The target is a cupin from Geminocystaceae.

Target sequence: MAKVQNLFDNLPFLVDGEDFSELLRCENVVIERIVSSDRPYHKIYNQDHHEWIILIEGETQLKIRDDFINLKAGDYLFIAAQTPHQVIKTSPNCIWLAIHIY

Starting minibinder: QKYNLTSADRARVRAYRRVLHAVVRELMEENPDLPRELYSALGNLGMPRIEALVAAGGTDGDFEALLAELKRRFEREKRRERRRGHYRRRRQ

A model of the two together, with the target as the first chain:
């Protein structure tokens, strides 16, 4: 029987960094919830796999390659493999859904 | 524990969470000498209580009472941590 879960249940409280929770791992697809504090680590990511992300709640600014992109709740984008990207700014307790495609 | 919250209830939880975060952030700024774990513990203590409060039909006044209790707990933990830190410095 399928179990109903909700993205907003059991949200972590973070003073810095991010929290990652795997929601699904199926074949070449991983889906995770990401909760970001307003103190991001500013790590530059450059993965060998594709990623689709949507901002569920909050506001953020990303740097994707050389472009600065502002996102608000409901905005989504695709980040192709081997594309450097980095969180520049984020409102407190941003909630993301990320789909990793291998 | 998981509760059966409506979408409106979940929005209330998120709104209270933002207030809790602001309160904790203010305490961190006022007390830069305290360990980050203390603030994470305070916030994680508050989060399930917010969920329970909303699930029980609690009011903004009940949330204000929860915040007051968390602040009293913070004051006790702050005093404990400062004694502990002071002792450690003396031993070194």
């Amino acid at each position: 029987m399928a179990k109903v879960q909700n993205l907003f249940d059991n949200l972590p409280f973070l003073v810095d960094g991010e929290d990652f929770s795997e929601l699904l791992r199926c074949e070449n697809v991983v889906i995770e919830r990401i909760v970001s504090s307003d103190r991001p680590y500013h790590k530059i990511y450059n993965q060998d796999h594709h990623e689709w992300i949507i901002l569920i709640e909050g506001e953020t600014q990303l740097k994707i390659r050389d472009d600065f992109i502002n996102l608000k709740a409901g905005d989504y984008l695709f980040i192709a493999a081997q594309t450097p990207h980095q969180v520049i700014k984020t409102s407190p307790n941003c909630i993301w859904l990320a789909i990793h495609i291998y | 524990q998981k509760y059966n919250l409506t979408s409106a209830d979940r929005a209330r939880v998120r709104a209270y969470r933002r207030v809790l975060h602001a309160v904790v952030r203010e305490l961190m700024e006022e007390n830069p000498d305290l360990p980050r774990e203390l603030y994470s513990a305070l916030g994680n203590l508050g989060m399930p209580r917010i969920e329970a409060l909303v699930a029980a039909g609690g009011t903004d006044g009940d949330f204000e009472a929860l915040l007051a209790e968390l602040k009293r707990r913070f004051e006790r933990e702050k005093r404990r941590e400062r004694r502990r830190g002071h002792y450690r410095r003396r031993r070194q």

All structures and binding effects described here are predicted by computation, and none is measured.

## Step 1: R25W

On the binder's first helix, Arg25 forms a salt bridge with target Asp38, hydrogen-bonds to the backbone of target Val15 and lies against the like-charged target Arg39. What does R25W do?

The design is predicted to bind far worse, so arginine stays. Tryptophan rests against Asp38 and Arg39 but makes neither polar bond. A bulky, uncharged ring probably suits this charged patch poorly.

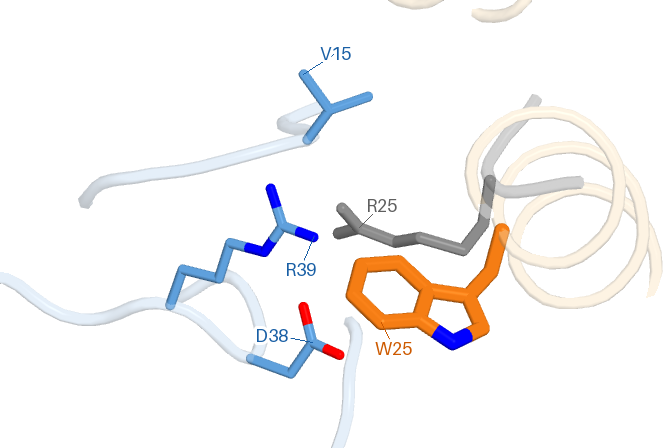
R25W beside target Val15, Asp38 and Arg39, with the old side chain gray, the new one orange and the target's residues blue. In every panel, a dashed line is a polar contact in that particular model; the description keeps to bonds found in a majority of the models.

## Step 2: R17S

Binder Arg17, also on the first helix, touches the target's Leu11, hydrogen-bonds to its Asn93 and pairs with its Glu57. How does R17S fare?

Predicted binding is about the same, and the replacement is not kept. Serine only grazes Asn93, while binder Arg14 gains contact with Leu11, which may offset part of the loss.

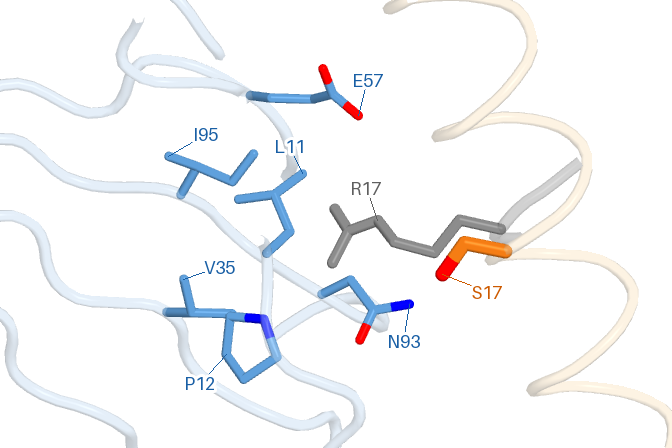
R17S with target Leu11, Pro12, Val35, Glu57, Asn93 and Ile95.

## Step 3: E51Y

Glu51, on the binder's second helix, scarcely reaches target Asn10 and Leu11. What happens with E51Y?

This variant is predicted to bind far better and becomes the best design so far. Tyr51 hydrogen-bonds to the target backbone at Phe8, Asn10 and Leu11 and lies against target Asp9 and Asn10. Its rigid ring likely covers the loop while holding the hydroxyl, which can both donate and accept hydrogen bonds, within reach of the backbone.

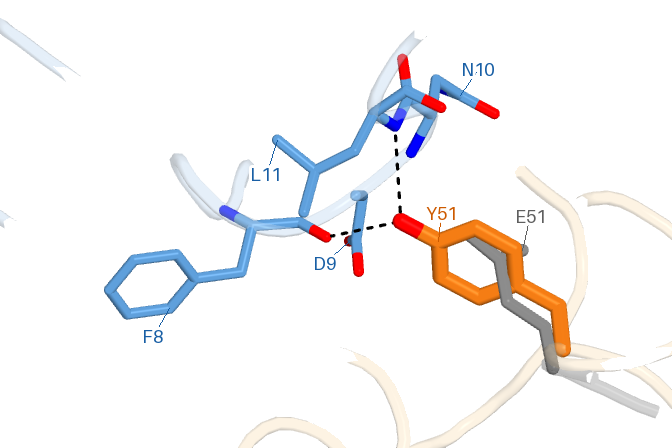
E51Y with target Phe8, Asp9, Asn10 and Leu11.

## Step 4: R18K

Arg18, on the binder's first helix, makes a salt bridge with target Glu57. Does R18K change anything?

The prediction hardly moves, and arginine remains. Lysine keeps the positive charge but only brushes Glu57. This bridge may matter little because binder Arg14 also pairs with that glutamate.

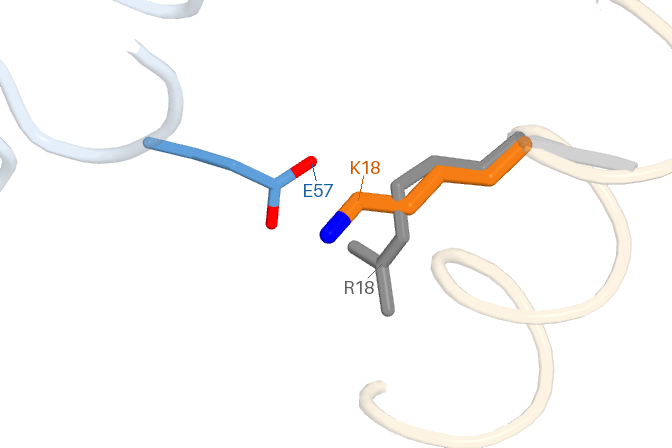
R18K beside target Glu57.

## Step 5: R25P

What follows when R25P removes the binder arginine that meets target Val15, Asp38 and Arg39?

The proline variant is predicted to bind worse than the best design so far and is dropped. Pro25 makes no lasting contact with the target. Losing the charge pair is a likely cause, and proline, which lacks a backbone NH, may also disturb the helix.

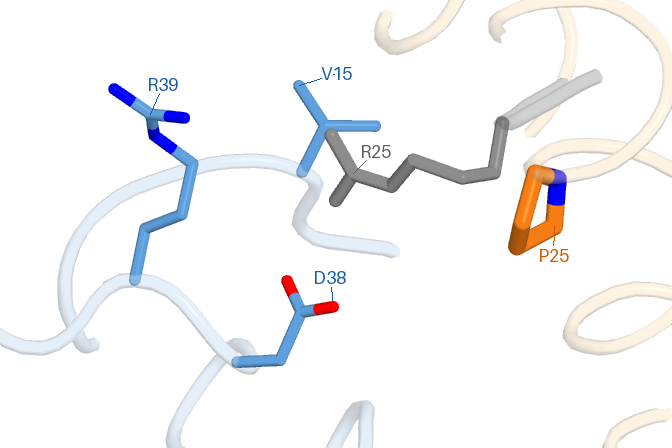
R25P with target Val15, Asp38 and Arg39.

## Step 6: H21F

His21, on the binder's first helix, sits against target Phe13, Pro92 and Asn93. How does H21F compare?

It is predicted to bind about as well, so histidine stays. Phenylalanine still touches Phe13 and Pro92, and trades Asn93 for target Asp38. Either flat ring seems able to cover this surface.

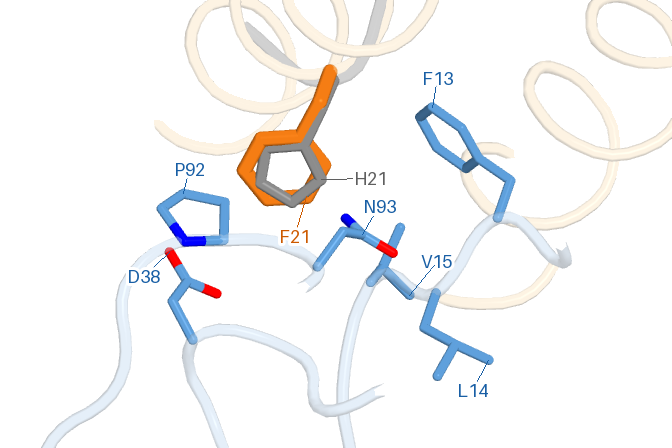
H21F among target Phe13, Leu14, Val15, Asp38, Pro92 and Asn93.

## Step 7: R25E

Binder Arg25 bonds to target Val15 and Asp38 while sitting close to positive target Arg39. What does reversing its charge with R25E do?

Predicted binding stays roughly level, and the replacement is not adopted. Glutamate forms a salt bridge with Arg39 and now has Asp38 as its like-charged neighbour. Since the target offers both charges here, either sign can apparently find a partner.

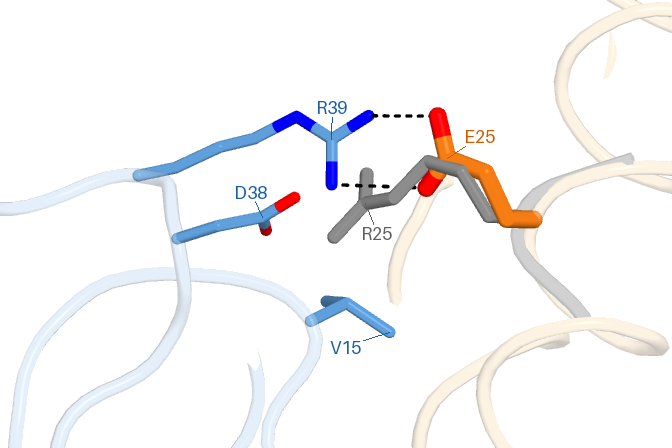
R25E near target Val15, Asp38 and Arg39.

## Step 8: R17Q

In the best design so far, binder Arg17 touches target Leu11 and hydrogen-bonds to target Asn93 and the backbone of target Pro12. What comes of R17Q?

With glutamine, the design is predicted to bind worse, and arginine is retained. Gln17 loses both hydrogen bonds and only skims Leu11, while several contacts elsewhere shift. Serine also gave up contacts without a penalty, though before Tyr51 was present, so the lost bonds alone do not explain this result.

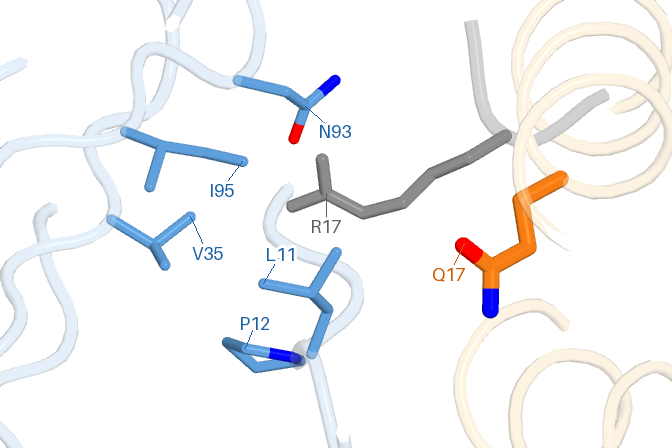
R17Q with target Leu11, Pro12, Val35, Asn93 and Ile95.

## Step 9: Y51I

Binder Tyr51 lies along the target loop from Phe8 to Leu11, hydrogen-bonding to its backbone. What is the effect of Y51I?

The variant is predicted to bind worse and is set aside. Isoleucine has no stable contact with the target, probably because it is shorter and has no hydroxyl to offer the backbone.

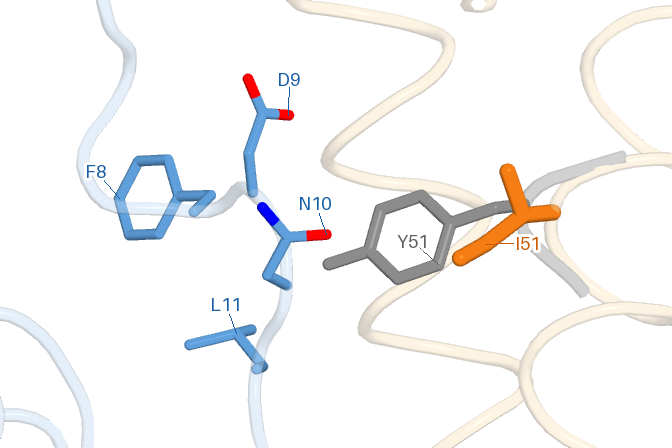
Y51I with target Phe8, Asp9, Asn10 and Leu11.

## Step 10: Y51R

And if Y51R puts a long, charged side chain in place of the tyrosine that meets target Phe8 through Leu11?

This design is predicted to bind far worse, so Tyr51 stays. Arginine can donate hydrogen bonds, yet it never settles against the target, even with target Asp9 nearby. Length and polarity seem a poor substitute for a hydroxyl positioned by a ring.

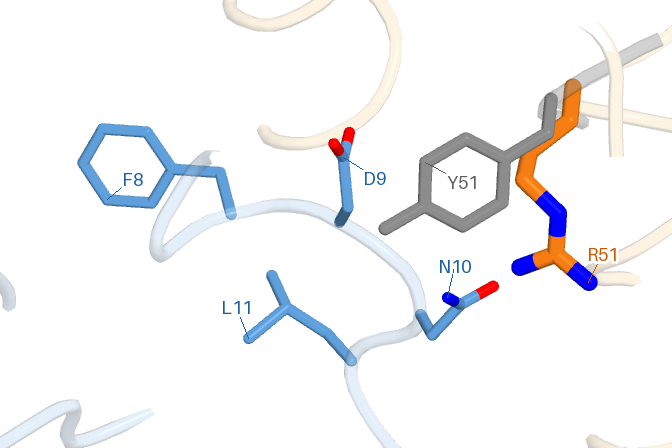
Y51R beside target Phe8, Asp9, Asn10 and Leu11.

## Step 11: R25I

R25I puts a branched hydrocarbon where binder Arg25 meets target Val15, Asp38 and Arg39. How does the design respond?

It is predicted to bind worse, and the replacement is discarded. Isoleucine leans on Val15 but engages neither charged residue. Together with the tryptophan, proline and glutamate results, this suggests that the position benefits from a salt bridge of either polarity.

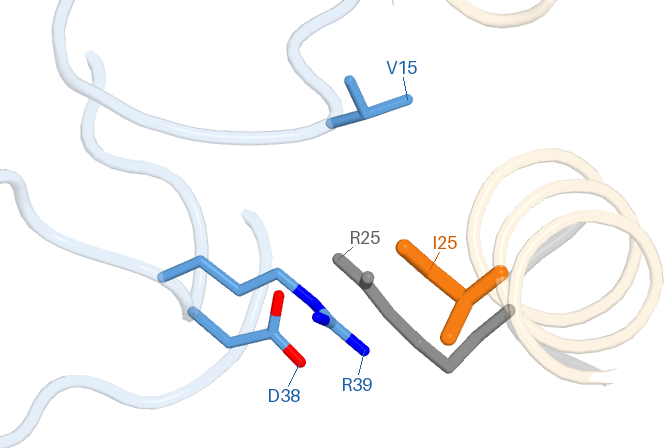
R25I with target Val15, Asp38 and Arg39.

## Step 12: R10Y

Arg10, early in the binder's first helix, touches the target's Phe8, hydrogen-bonds to its Asn6 and forms a salt bridge with its Asp9. What does R10Y bring?

The result is predicted to bind better, and the best design so far now carries both R10Y and E51Y. Tyr10 rests against all three target residues and hydrogen-bonds to Asp9. Binder Asn44 also regains a hydrogen bond to the backbone of target Phe13, lost when E51Y was made. The ring's broader contact, with a polar link to Asp9 preserved, may outweigh the lost salt bridge.

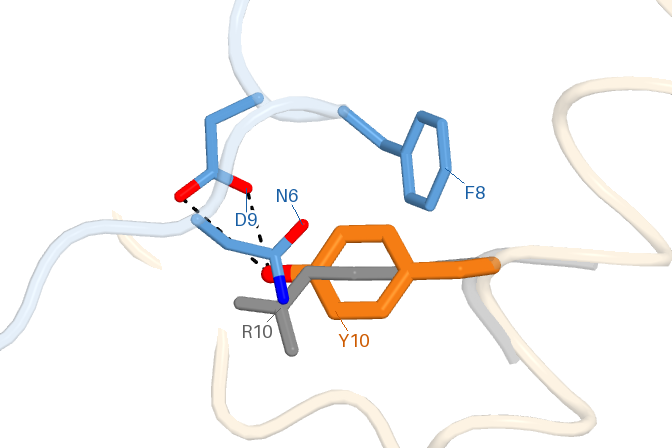
R10Y with target Asn6, Phe8 and Asp9.

## Step 13: M47H

Met47, on the binder's second helix, now only brushes target Leu11 and Phe13. Where does M47H lead?

The design is predicted to bind worse, so methionine remains. Histidine actually makes more contact, pressing on both residues and hydrogen-bonding to the Leu11 backbone. However, binder Arg14 loses Leu11, and binder Arg25 loses its bond to target Val15 and its packing against target Arg39. Those losses may exceed the local gain.

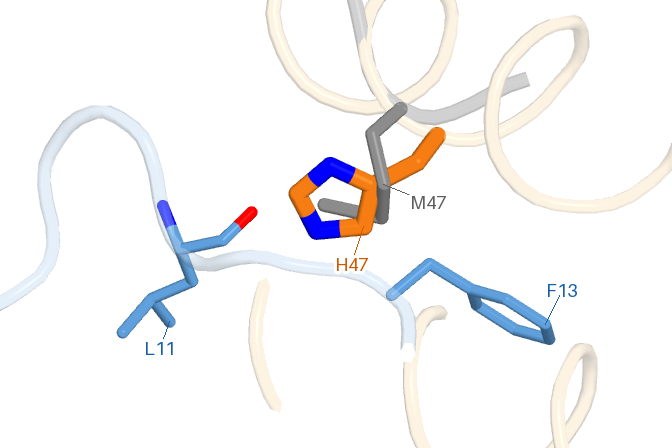
M47H beside target Leu11 and Phe13.

## Step 14: H21F

With Tyr10 in the binder, its His21 touches target Phe13 and Pro92. What does H21F do in this setting?

Again predicted binding is essentially unchanged, and histidine is kept. Phenylalanine holds both contacts and adds target Asp38, which supports the idea that the ring matters more than its polarity.

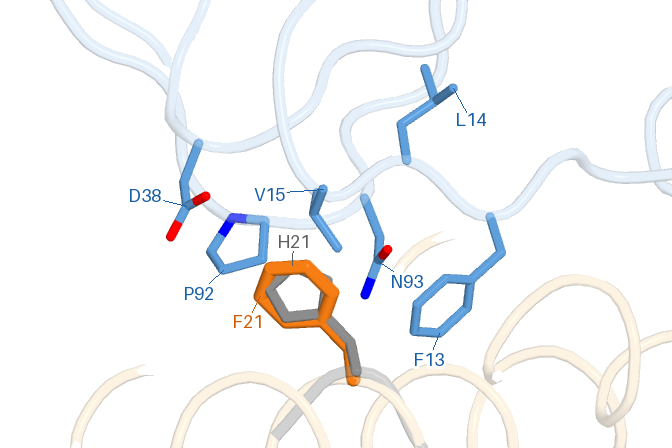
H21F with target Phe13, Leu14, Val15, Asp38, Pro92 and Asn93.

## Step 15: L20V

Leu20, on the binder's first helix, rests on target Phe13. What if L20V shortens it?

The two designs are predicted to bind similarly, and leucine stays. Valine still reaches Phe13, so a smaller hydrophobic side chain appears sufficient.

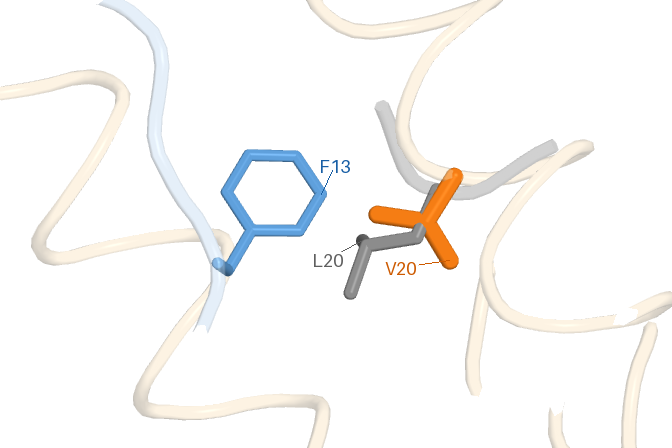
L20V beside target Phe13.

## Step 16: N44Q

Asn44, on the binder's second helix, hydrogen-bonds to the backbone of target Phe13. How does lengthening it with N44Q turn out?

There is little change in predicted binding, and the replacement is not carried forward. Glutamine makes no persistent target contact. The asparagine's bond has come and gone in earlier steps and probably contributes little.

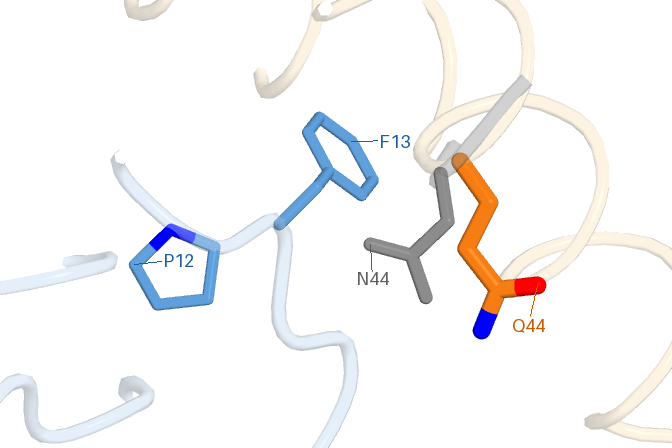
N44Q with target Pro12 and Phe13.

## Step 17: Y51I

Binder Tyr51 still bonds to the backbone of target Phe8, Asn10 and Leu11, and binder Tyr10 now touches the same loop. How does Y51I fare here?

Once more it is predicted to bind worse, so tyrosine is retained. Isoleucine fails to hold contact with the target, and binder Asn44 loses its bond to target Phe13. Tyr10 apparently cannot make up for the missing backbone bonds.

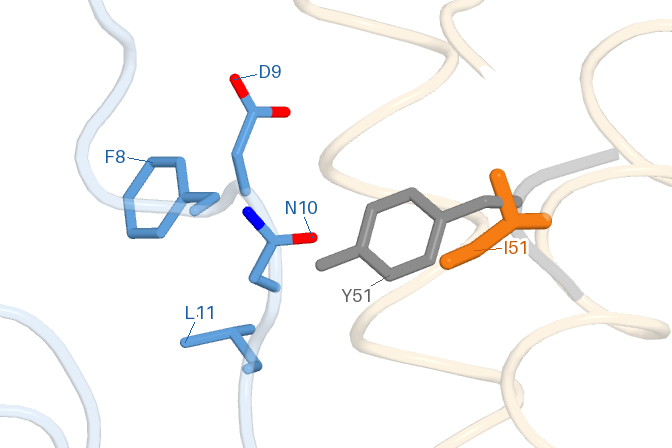
Y51I near target Phe8, Asp9, Asn10 and Leu11.

## The resulting design

The best design overall carries R10Y and E51Y. It is predicted to bind far better than the starting minibinder, and its interface is modelled with confidence.

Final sequence: QKYNLTSADYARVRAYRRVLHAVVRELMEENPDLPRELYSALGNLGMPRIYALVAAGGTDGDFEALLAELKRRFEREKRRERRRGHYRRRRQ

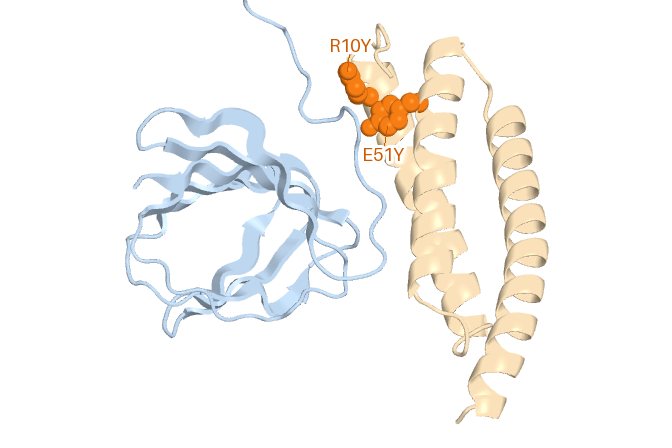
The whole final complex, with the target pale blue, the binder pale orange and the changed side chains, Tyr10 and Tyr51, as orange spheres.

## What this target wants

The predictions favor tyrosines at binder positions 51 and 10, where they combine ring contact with hydrogen bonds along the target loop from Asn6 to Leu11. Position 51 gives the larger gain, and isoleucine or arginine there is disfavored.

At binder position 25, they favor a charged side chain that can pair with target Asp38 or Arg39 over tryptophan, proline or isoleucine. Around target Phe13, they accept leucine or valine at binder position 20 and histidine or phenylalanine at 21. Binder Arg14, Val24, Met28 and Arg36 also line the modelled interface, but their importance is untested.

Lysine at binder position 18 and glutamine at 44 are tolerated without gain, as is serine at 17 in the starting design. The predictions argue against glutamine at 17, and against histidine at 47, whose added contacts come with losses elsewhere.